A binder for UPF0235 protein A2Z35_02180, from Actinobacteria bacterium RBG_19FT_COMBO_36_27, faces a site of mixed chemistry. Strands offer backbone hydrogen bonds, hydrophobic side chains lie on both strand and helix, and acidic and basic residues are scattered around them. The problem is to satisfy all of these with the loops of one nanobody.

Target sequence: MKTENVKLIITPNSAVSGVYGTYKDRIKIKLNSIPEKGRANKELIKFISNKTGVPRKNIKIIAGEKSIYKEISINHDKDLDLTSKLLSD

Starting nanobody: QVQLQESGGGLVQAGGSLRLSCTASGRTANLVTMGWFRQAPGKEREFVATVYLVVTRTDYADSVKGRFTISRDNAKNTVYLQMNSLKPEDTAVYYCAAGKGPRALRPSYYDYWGQGTQVTVSS

Computed backbone of the complex, before any changes:
């Protein structure tokens, strides 16, 4: 197991959740959720979990909880190529 | 368009140290990786080290682990390669590379290249 941190830019209120490239060392993610009190944060963790196969309990927001500029911690098997999982198709 | 400017190469005796720098300028916002490759005479360009810009991860070639350290100054779009305990086998032209994709260990994964800086390690 190892822990890696990932920097994100989040756009809520989108028709379809997905990864939309990178900008200034952050992965851009659009979420199909309303931009209110933890809804977007909960959907983000679900989205990352589905995208990477990492259980939700191993994904934590460590910075920017109330900001579109977020940093998350992902604790996962060391054989997982996190950057490829997050940035592929 | 991204331009990479390398510095810090030179001549050093075995056991010595050098620090290479590479500054990226231009349209750098979409970069995902920055790293170092090297090419000795008569050999193919080989991976040395990389930083991932969106994830807290570094990778090193086995031949340099424990001796070389890659680091990044995010504010200046600059990566450094600290090379300690240098050996004659480290003699090469060192190239900075930057990529927009998530893969880092082969030259074909990188979109932009510097001009190279010579490192010569004498015995």
């Amino acid at each position: 197991m190892k822990t890696e941190n990932v920097k994100l830019i989040i756009t809520p209120n989108s028709a379809v959740s997905g990864v939309y490239g990178t900008y200034k060392d952050r992965i851009k993610i659009k979420l199909n959720s309303i931009p209110e009190k933890g809804r977007a944060n909960k959907e983000l963790i679900k989205f990352i979990s589905n995208k990477t196969g990492v259980p939700r309990k191993n994904i934590k927001i460590i910075a920017g909880e109330k900001s579109i500029y977020k940093e998350i911690s992902i604790n996962h098997d060391k054989d997982l190529d996190l950057t490829s999982k997050l940035l592929s198709d | 368009q991204v331009q990479l400017q390398e510095s810090g190469g030179g001549l050093v005796q075995a056991g010595g140290s050098l620090r290479l720098s590479c500054t990226a300028s231009g349209r750098t916002a979409n970069l995902v990786t920055m790293g170092w490759f090297r090419q000795a005479p008569g050999k193919e360009r080989e991976f040395v080290a990389t930083v991932y810009l969106v994830v807290t991860r570094t990778d090193y070639a086995d031949s340099v682990k424990g001796r070389f350290t890659i680091s990044r100054d995010n504010a200046k779009n600059t990566v450094y390669l600290q090379m300690n305990s240098l050996k004659p086998e480290d003699t090469a032209v060192y190239y900075c590379a930057a990529g927009k994709g998530p893969r880092a260990l082969r030259p074909s994964y990188y979109d932009y290249w510097g001009q190279g800086t010579q490192v010569t390690v004498s015995s």

Every structure and outcome here is computed, with effects on binding inferred from modelled complexes and never measured. Residues are numbered sequentially along each chain, without an antibody numbering scheme. Each round mutates the working design, the best nanobody so far, which at first is the starting one.

## Round 1: N30D, L31Y and R57N

In the binder's CDR1, Asn30 makes a backbone hydrogen bond to target Thr22, and Leu31 grazes target Asp25. In CDR2, Arg57 forms a salt bridge with target Asp81 but lies near the like-charged Lys2. Are these mutations good or bad for predicted binding?

Result: Bad, by a wide margin. No reliable complex emerges. Removing the salt bridge may contribute, but the mutations cannot be judged separately.

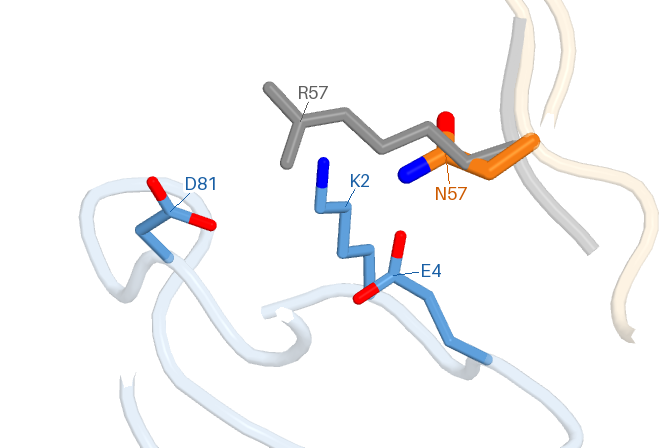
R57N, with the variant laid onto the earlier pose near target Lys2, Glu4 and Asp81; old side chains are gray, new ones orange and target residues blue. These views use one predicted model apiece and draw its polar contacts as dashes; some don't hold up in repeat predictions, and the text doesn't count them.

## Round 2: P102K

The binder's Pro102, in CDR3, rests against Thr83, Ser84 and Leu87 of the target helix. Would you class P102K as enhancing, reducing or neutral for predicted affinity?

Result: Affinity-reducing. Lysine touches the same residues, so contacts do not explain the loss. Proline's ring restricts the backbone and may hold the loop in a useful shape.

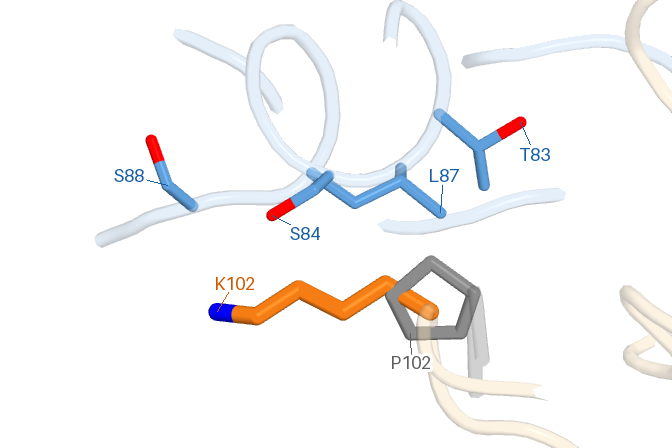
P102K beside target Thr83, Ser84, Leu87 and Ser88.

## Round 3: Y109D

The binder's Tyr109, also in CDR3, has no lasting contact with the target. We need predicted binding at least as good as the working design's. Does Y109D clear that bar?

Result: Yes, and surpasses it, so Y109D is carried forward. Asp109 makes no lasting contact either, but binder Arg57 gains a salt bridge with target Glu4. The benefit seems indirect, perhaps through loop shape or overall charge.

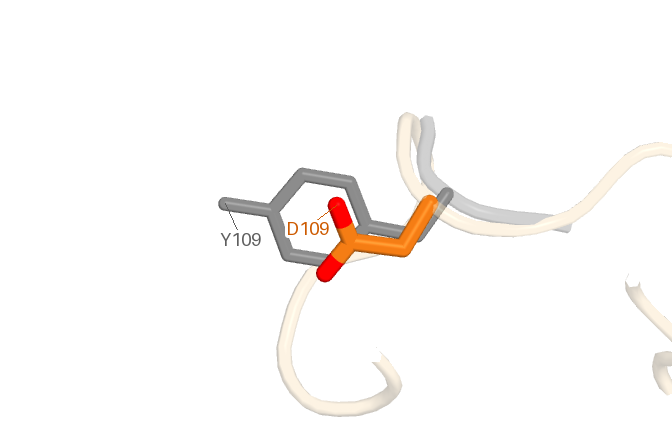
Y109D, with no target residue close enough to draw.

## Round 4: T56Y

The binder's Thr56, in CDR2, lies against target Asn5 and hydrogen-bonds to its backbone through both main chain and side chain. Is T56Y good or bad for modelled binding?

Result: Very bad. Tyrosine loses those bonds and only brushes target Glu4. Binder Val55 shifts from target Thr83 to Leu82, while binder Val54 loses its backbone bond with target Lys7 and its contact with Arg26. Threonine's compact, branched shape and hydroxyl probably keep CDR2 aligned with the target strand.

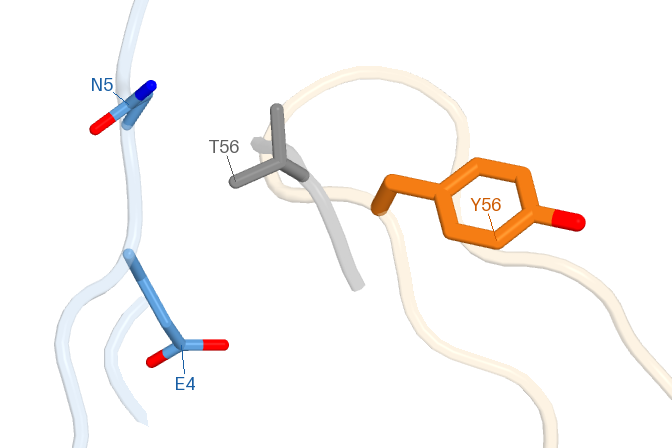
T56Y beside target Glu4 and Asn5.

## Round 5: L53H

The binder's Leu53, in CDR2, makes only glancing contact with target Lys7 and Asp25. Is L53H predicted to enhance affinity, reduce it or be neutral?

Result: Strongly affinity-reducing. The model cannot place the binder with confidence. Such light contacts do not account for this; leucine may support the loop in a way that a ring cannot.

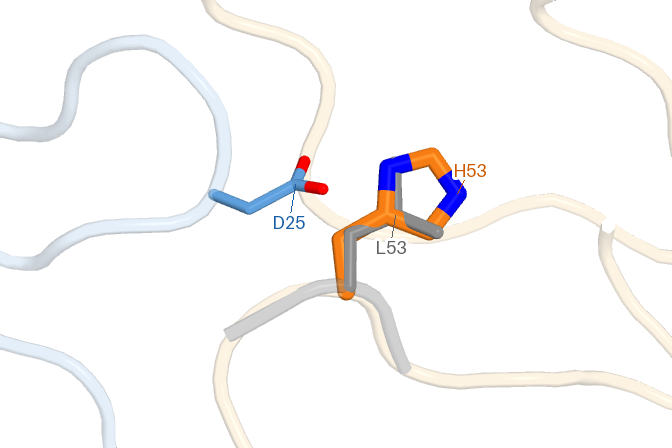
L53H near target Asp25.

## Round 6: P102S

In the working design, binder Pro102 touches target Thr83, Ser84 and Leu87, and its backbone hydrogen-bonds to Thr83. Is P102S expected to bind at least as well?

Result: No, it falls short. Serine still touches target Thr83 and Leu87, but the hydrogen bond and the Ser84 contact go, as does the bridge from binder Arg57 to target Glu4. A looser loop is again a plausible cause.

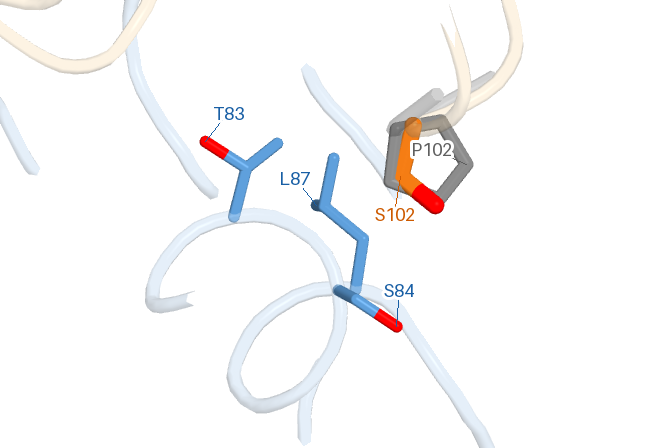
P102S beside target Thr83, Ser84 and Leu87.

## Round 7: N30D and V55H

The binder's Asn30 bonds through its backbone to target Thr22, while its Val55, in CDR2, sits against target Val6 and Thr83. Good or bad for predicted binding?

Result: Decidedly bad, with no dependable pose. A polar ring may be unwelcome beside target Val6, but N30D, which also appears in round 1, could be responsible too.

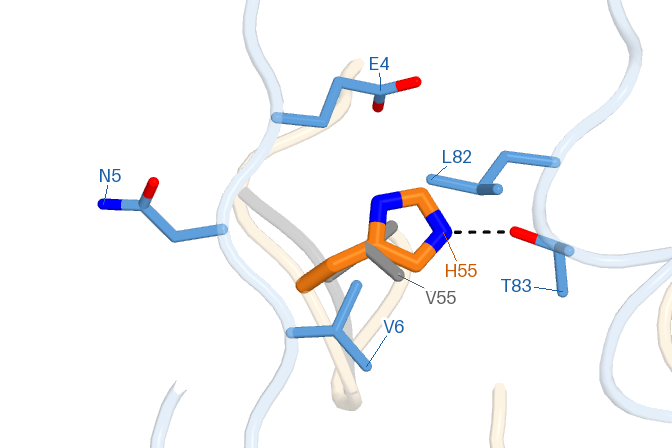
V55H among target Glu4, Asn5, Val6, Leu82 and Thr83.

## Round 8: N30G, T33G and L53F

On the binder, Asn30 bonds to target Thr22, Thr33 in CDR1 has no persistent target contact, and Leu53 skims target Lys7 and Asp25. Is the combination enhancing, reducing or neutral for computed affinity?

Result: Sharply affinity-reducing. Gly30 now only grazes target Thr22, Gly33 stays out of contact, and Phe53 touches as lightly as leucine. Binder Ala29 loses its hold on target Tyr23 and Lys24, and binder Val55 leaves target Thr83. The glycines may slacken CDR1, though phenylalanine could share the blame.

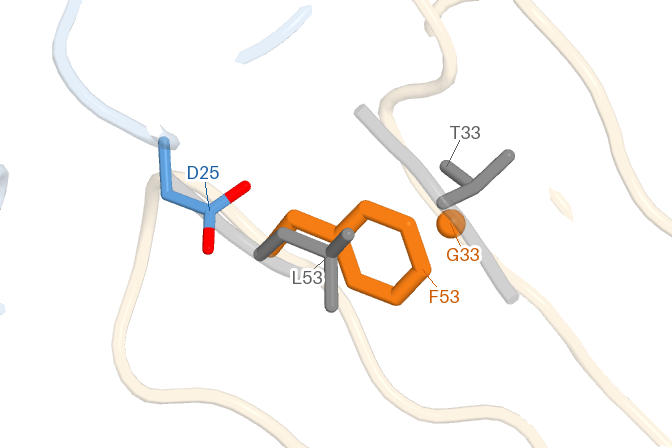
L53F and T33G, with target Asp25.

## Round 9: V55A, T56L and P102I

Binder Val55 contacts target Val6 and Thr83, binder Thr56 pairs with target Asn5, and binder Pro102 meets the target helix. Does this variant at least equal the working design in predicted binding?

Result: No, it falls far short, and its placement is uncertain. It gives up hydrophobic bulk, a hydrogen-bonding hydroxyl and a rigid ring together, and any of these could matter.

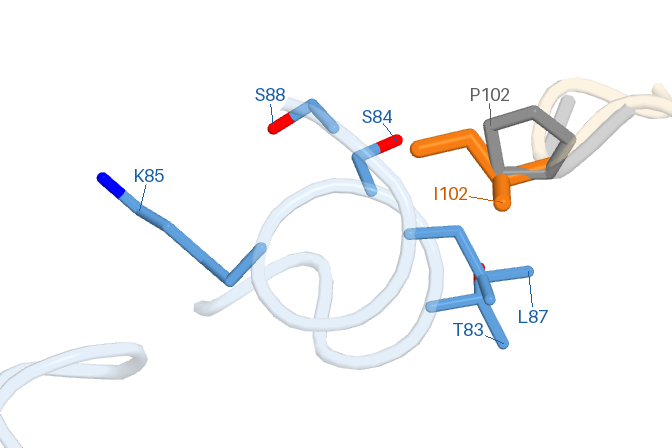
P102I, with the variant laid onto the earlier pose near target Thr83, Ser84 and Leu87.

## Round 10: N30S and L31G

The binder's Asn30 has its backbone bond to target Thr22, and its Leu31 now has no regular target partner. Are these mutations good or bad for binding in the model?

Result: Bad. Ser30 keeps the bond and Gly31 lightly touches target Thr22, so the contacts offer no explanation. A more flexible CDR1 is one possibility.

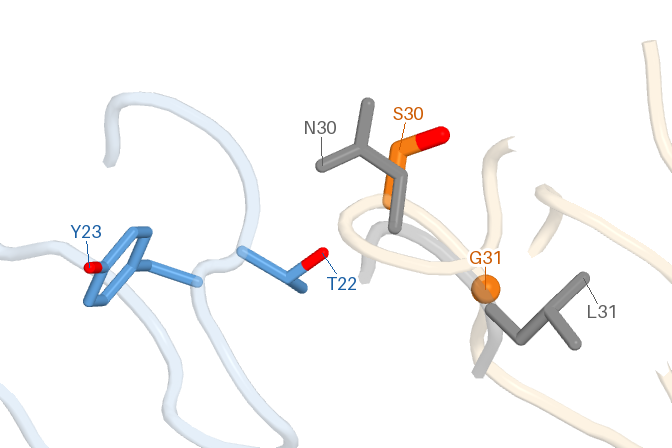
N30S and L31G beside target Thr22 and Tyr23.

## Round 11: P102G

Binder Pro102 still lies against target Thr83, Ser84 and Leu87, with a backbone bond to Thr83. How would you classify the predicted effect of P102G: enhancing, reducing or neutral?

Result: Affinity-reducing. Glycine keeps the hydrogen bond but has no side chain to lay against the helix. With lysine and serine also worse, proline's combination of rigidity and nonpolar surface looks important.

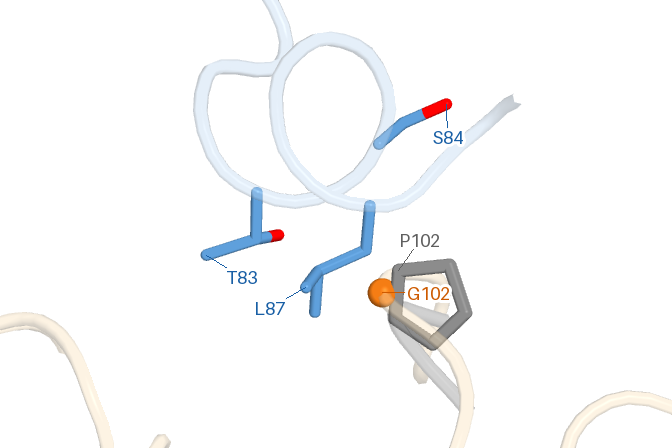
P102G beside target Thr83, Ser84 and Leu87.

## Round 12: Y52R and R57K

In the binder's CDR2, Tyr52 just reaches target Thr83. Binder Arg57, near target Lys2, forms salt bridges with Glu4 and Asp81 and a hydrogen bond to Thr83. Is the variant predicted to meet the working design's standard?

Result: No, it falls short. Arg52 takes over the bridge to target Asp81 and leans on Thr83, while Lys57 merely touches Asp81. Binder Val54 loses target Lys7 and Arg26, and binder Val55 loses target Thr83. The new bridge apparently cannot make up for a displaced CDR2.

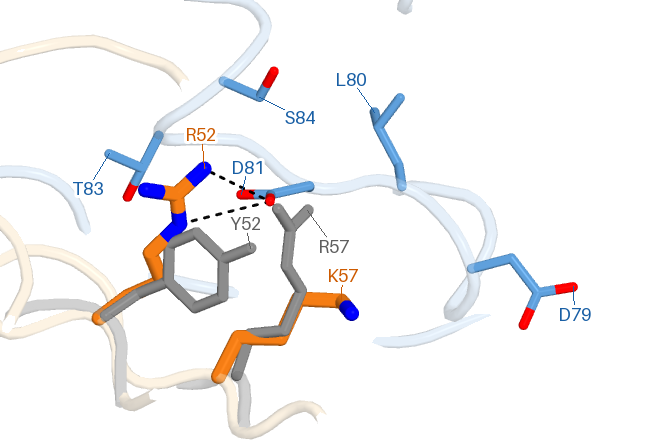
R57K and Y52R, with the old binder laid onto the new pose near target Asp79, Asp81 and Thr83.

## Round 13: A29D and V55M

The binder's Ala29, in CDR1, touches target Tyr23 and shares a backbone hydrogen bond with Lys24. Binder Val55 contacts target Val6 and Thr83. Is this pair good or bad for predicted binding?

Result: Good, and both join the working design. Asp29 keeps alanine's interactions and also lies against the positively charged target Lys24. Met55 keeps valine's partners and reaches target Leu82, as suits a longer hydrophobic side chain. Either could supply the gain, which comes even though binder Arg57 loses its bridge to target Glu4 and binder Arg72 approaches the like-charged target Lys7.

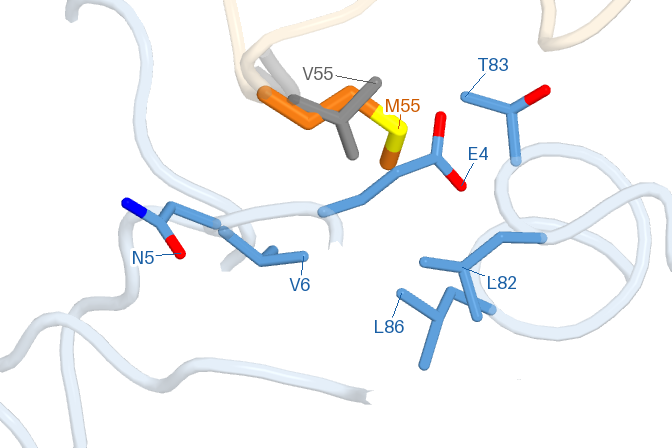
V55M among target Glu4, Val6, Leu82, Thr83 and Leu86.

## Round 14: L53H

With Asp29 and Met55 in place, binder Leu53 still only skims target Lys7 and Asp25. In this setting, is L53H enhancing, reducing or neutral for predicted affinity?

Result: Strongly affinity-reducing, again without a trustworthy pose. The repeat supports the idea that leucine has a structural role that its target contacts do not reveal.

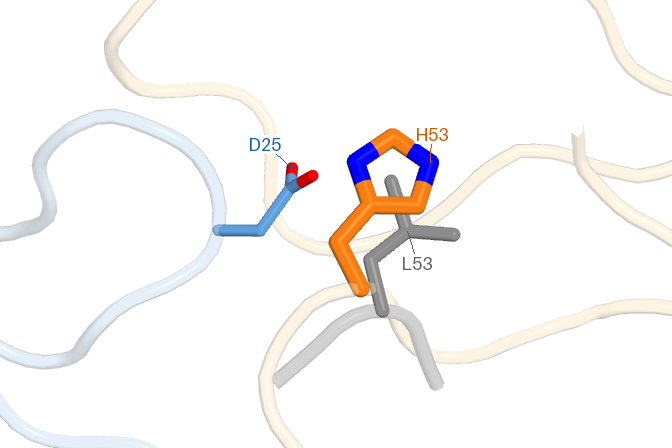
L53H in this setting, near target Asp25.

## Round 15: D29Q, L31F and V54Y

Binder Asp29 touches target Tyr23 and Lys24, bonding to the latter's backbone, and binder Leu31 grazes target Thr22. Binder Val54, in CDR2, pairs its backbone with target Lys7 and contacts Asp25, Arg26 and Ile27. Does the variant match or beat the working design's modelled binding?

Result: Yes, it beats it, and all three mutations are kept. Tyr54 retains target Lys7, Arg26 and Ile27 and trades Asp25 for Val6 and Leu87, so its ring plausibly covers more hydrophobic surface. Gln29 keeps target Tyr23 and the backbone bond, while Phe31 remains peripheral.

Nearby, binder Leu53 settles against target Asp25, Met55 exchanges target Leu82 for Glu4, and Arg57 switches its bridge from target Asp81 to Glu4. Binder Arg72 also moves clear of target Lys7. No single mutation can be credited.

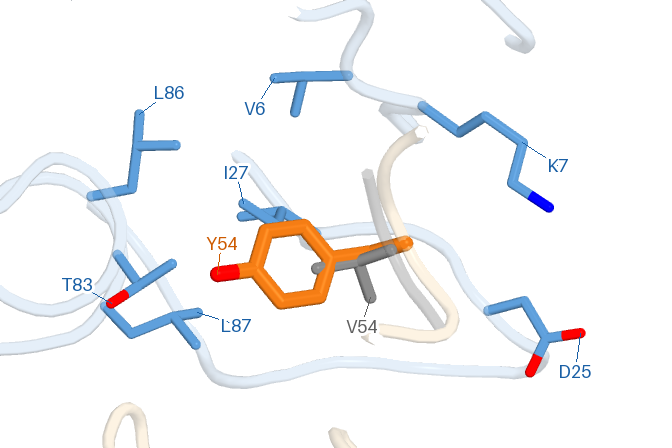
V54Y among target Val6, Lys7, Asp25, Ile27 and Leu87.

## Round 16: Y54N

The binder's Tyr54 nestles among target Val6, Arg26, Ile27 and Leu87, with a backbone bond to Lys7. Is Y54N good or bad for computed binding?

Result: Very bad. No convincing complex forms. Valine and tyrosine both bring nonpolar surface to this largely hydrophobic patch, which a small polar amide probably cannot cover.

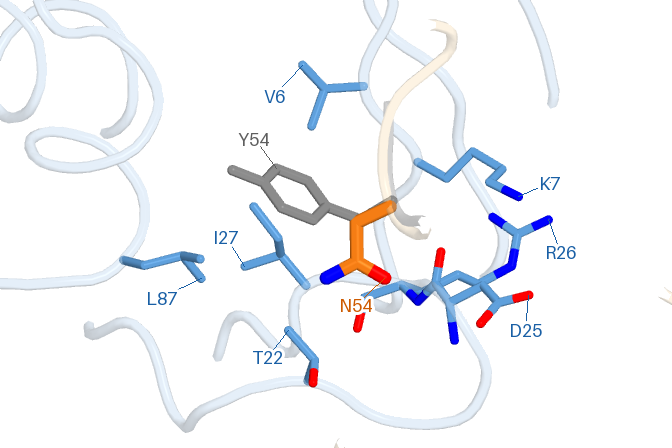
Y54N, with the variant laid onto the earlier pose near target Val6, Lys7, Arg26, Ile27 and Leu87.

## Round 17: Q29K, T56I and R57S

On the binder, Gln29 engages target Tyr23 and Lys24, Thr56 bonds to target Asn5, and Arg57 bridges to target Glu4. Would you expect the variant to enhance affinity, reduce it or be neutral?

Result: Predicted affinity falls steeply, and the pose is unresolved. Ile56 lacks the hydroxyl, Ser57 cannot form a salt bridge, and Lys29 puts positive charge near target Lys24. Each is a possible cause.

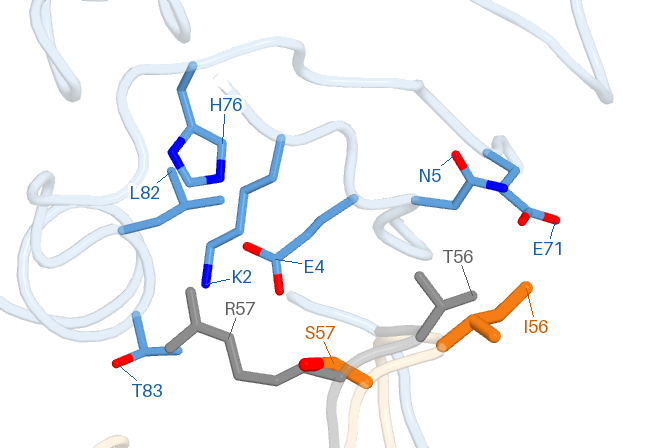
R57S and T56I, with the variant laid onto the earlier pose near target Lys2, Glu4 and Asn5.

## Round 18: T56S and P102L

Binder Thr56 hydrogen-bonds to target Asn5. Binder Pro102 bonds to target Thr83 and rests on Ser84 and Leu87. Does this variant hold up to the working design in predicted binding?

Result: No, it falls far short, with no clear binding position. Serine keeps a hydroxyl and leucine is nonpolar, yet together they do not suffice. Threonine's branching, proline's rigidity or both may be needed.

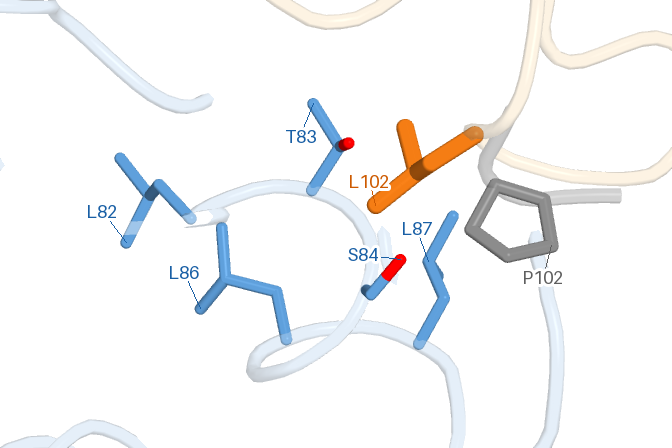
P102L, with the variant laid onto the earlier pose near target Thr83, Ser84 and Leu87.

## Round 19: Y52N, M55A and P102V

Binder Tyr52 now lies against target Thr83, Met55 against target Glu4 and Val6, and Pro102 against the target helix. Are these mutations good or bad for predicted binding?

Result: Bad, and markedly so. The model finds no secure placement. Shrinking two contacting side chains while removing the proline probably costs both surface and loop rigidity.

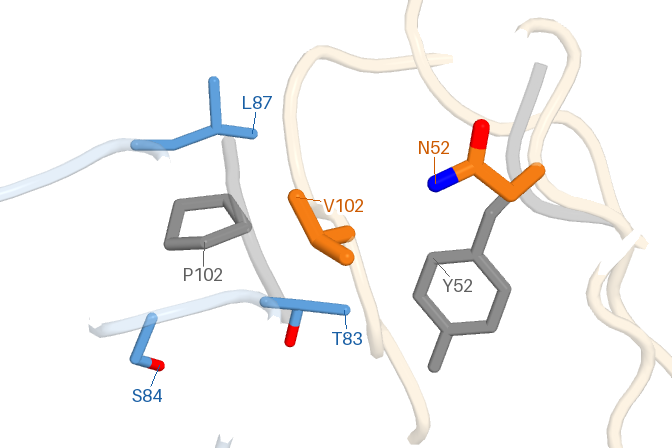
P102V and Y52N, with the variant laid onto the earlier pose near target Thr83, Ser84 and Leu87.

## What this target wants

The best design is the one from round 15, which differs from the start by A29Q, L31F, V54Y, V55M and Y109D. Its predicted binding is far better than the starting nanobody's, and its interface is modelled with confidence.

Final sequence: QVQLQESGGGLVQAGGSLRLSCTASGRTQNFVTMGWFRQAPGKEREFVATVYLYMTRTDYADSVKGRFTISRDNAKNTVYLQMNSLKPEDTAVYYCAAGKGPRALRPSDYDYWGQGTQVTVSS

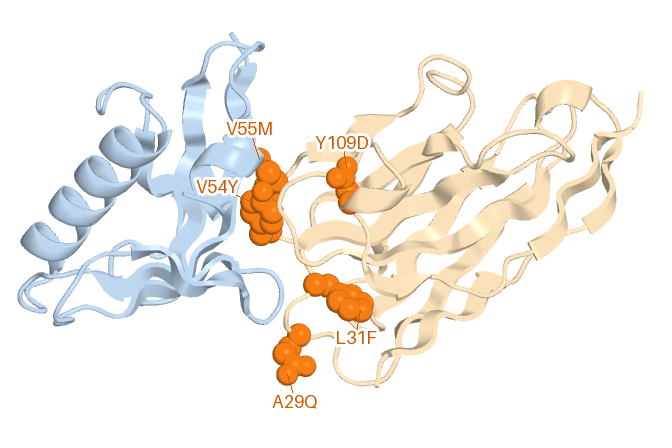
The whole final complex, with the target pale blue, the binder pale orange and side chains that differ from the start as orange spheres.

The predictions favor a CDR2 that runs along the target strand, with binder positions 54 and 56 making backbone bonds to target Lys7 and Asn5. Position 54 suits a side chain with ample nonpolar surface, such as tyrosine, to cover target Val6, Ile27 and Leu87. Position 55 suits a hydrophobic one, such as methionine, against target Val6. Threonine is favored at 56, and leucine at 53 despite its modest contacts.

Around this core, binder Pro102 and Tyr52 meet the target helix, while binder Arg57 and the framework's Arg72 pair with target Glu4 and Asp25. CDR1 holds target Thr22 and Lys24 through backbone bonds from positions 30 and 29, with Val32 against target Thr22 and Leu87. Position 29 accepts alanine, aspartate or glutamine, and aspartate at 109 appears to help indirectly.

On the evidence of single mutations, the predictions argue against histidine at 53, asparagine at 54, tyrosine at 56 and replacing Pro102. Glycines in CDR1 and substitutions of Asn30 or Arg57 also fare poorly, though they are tested only in combination, so those warnings are less certain.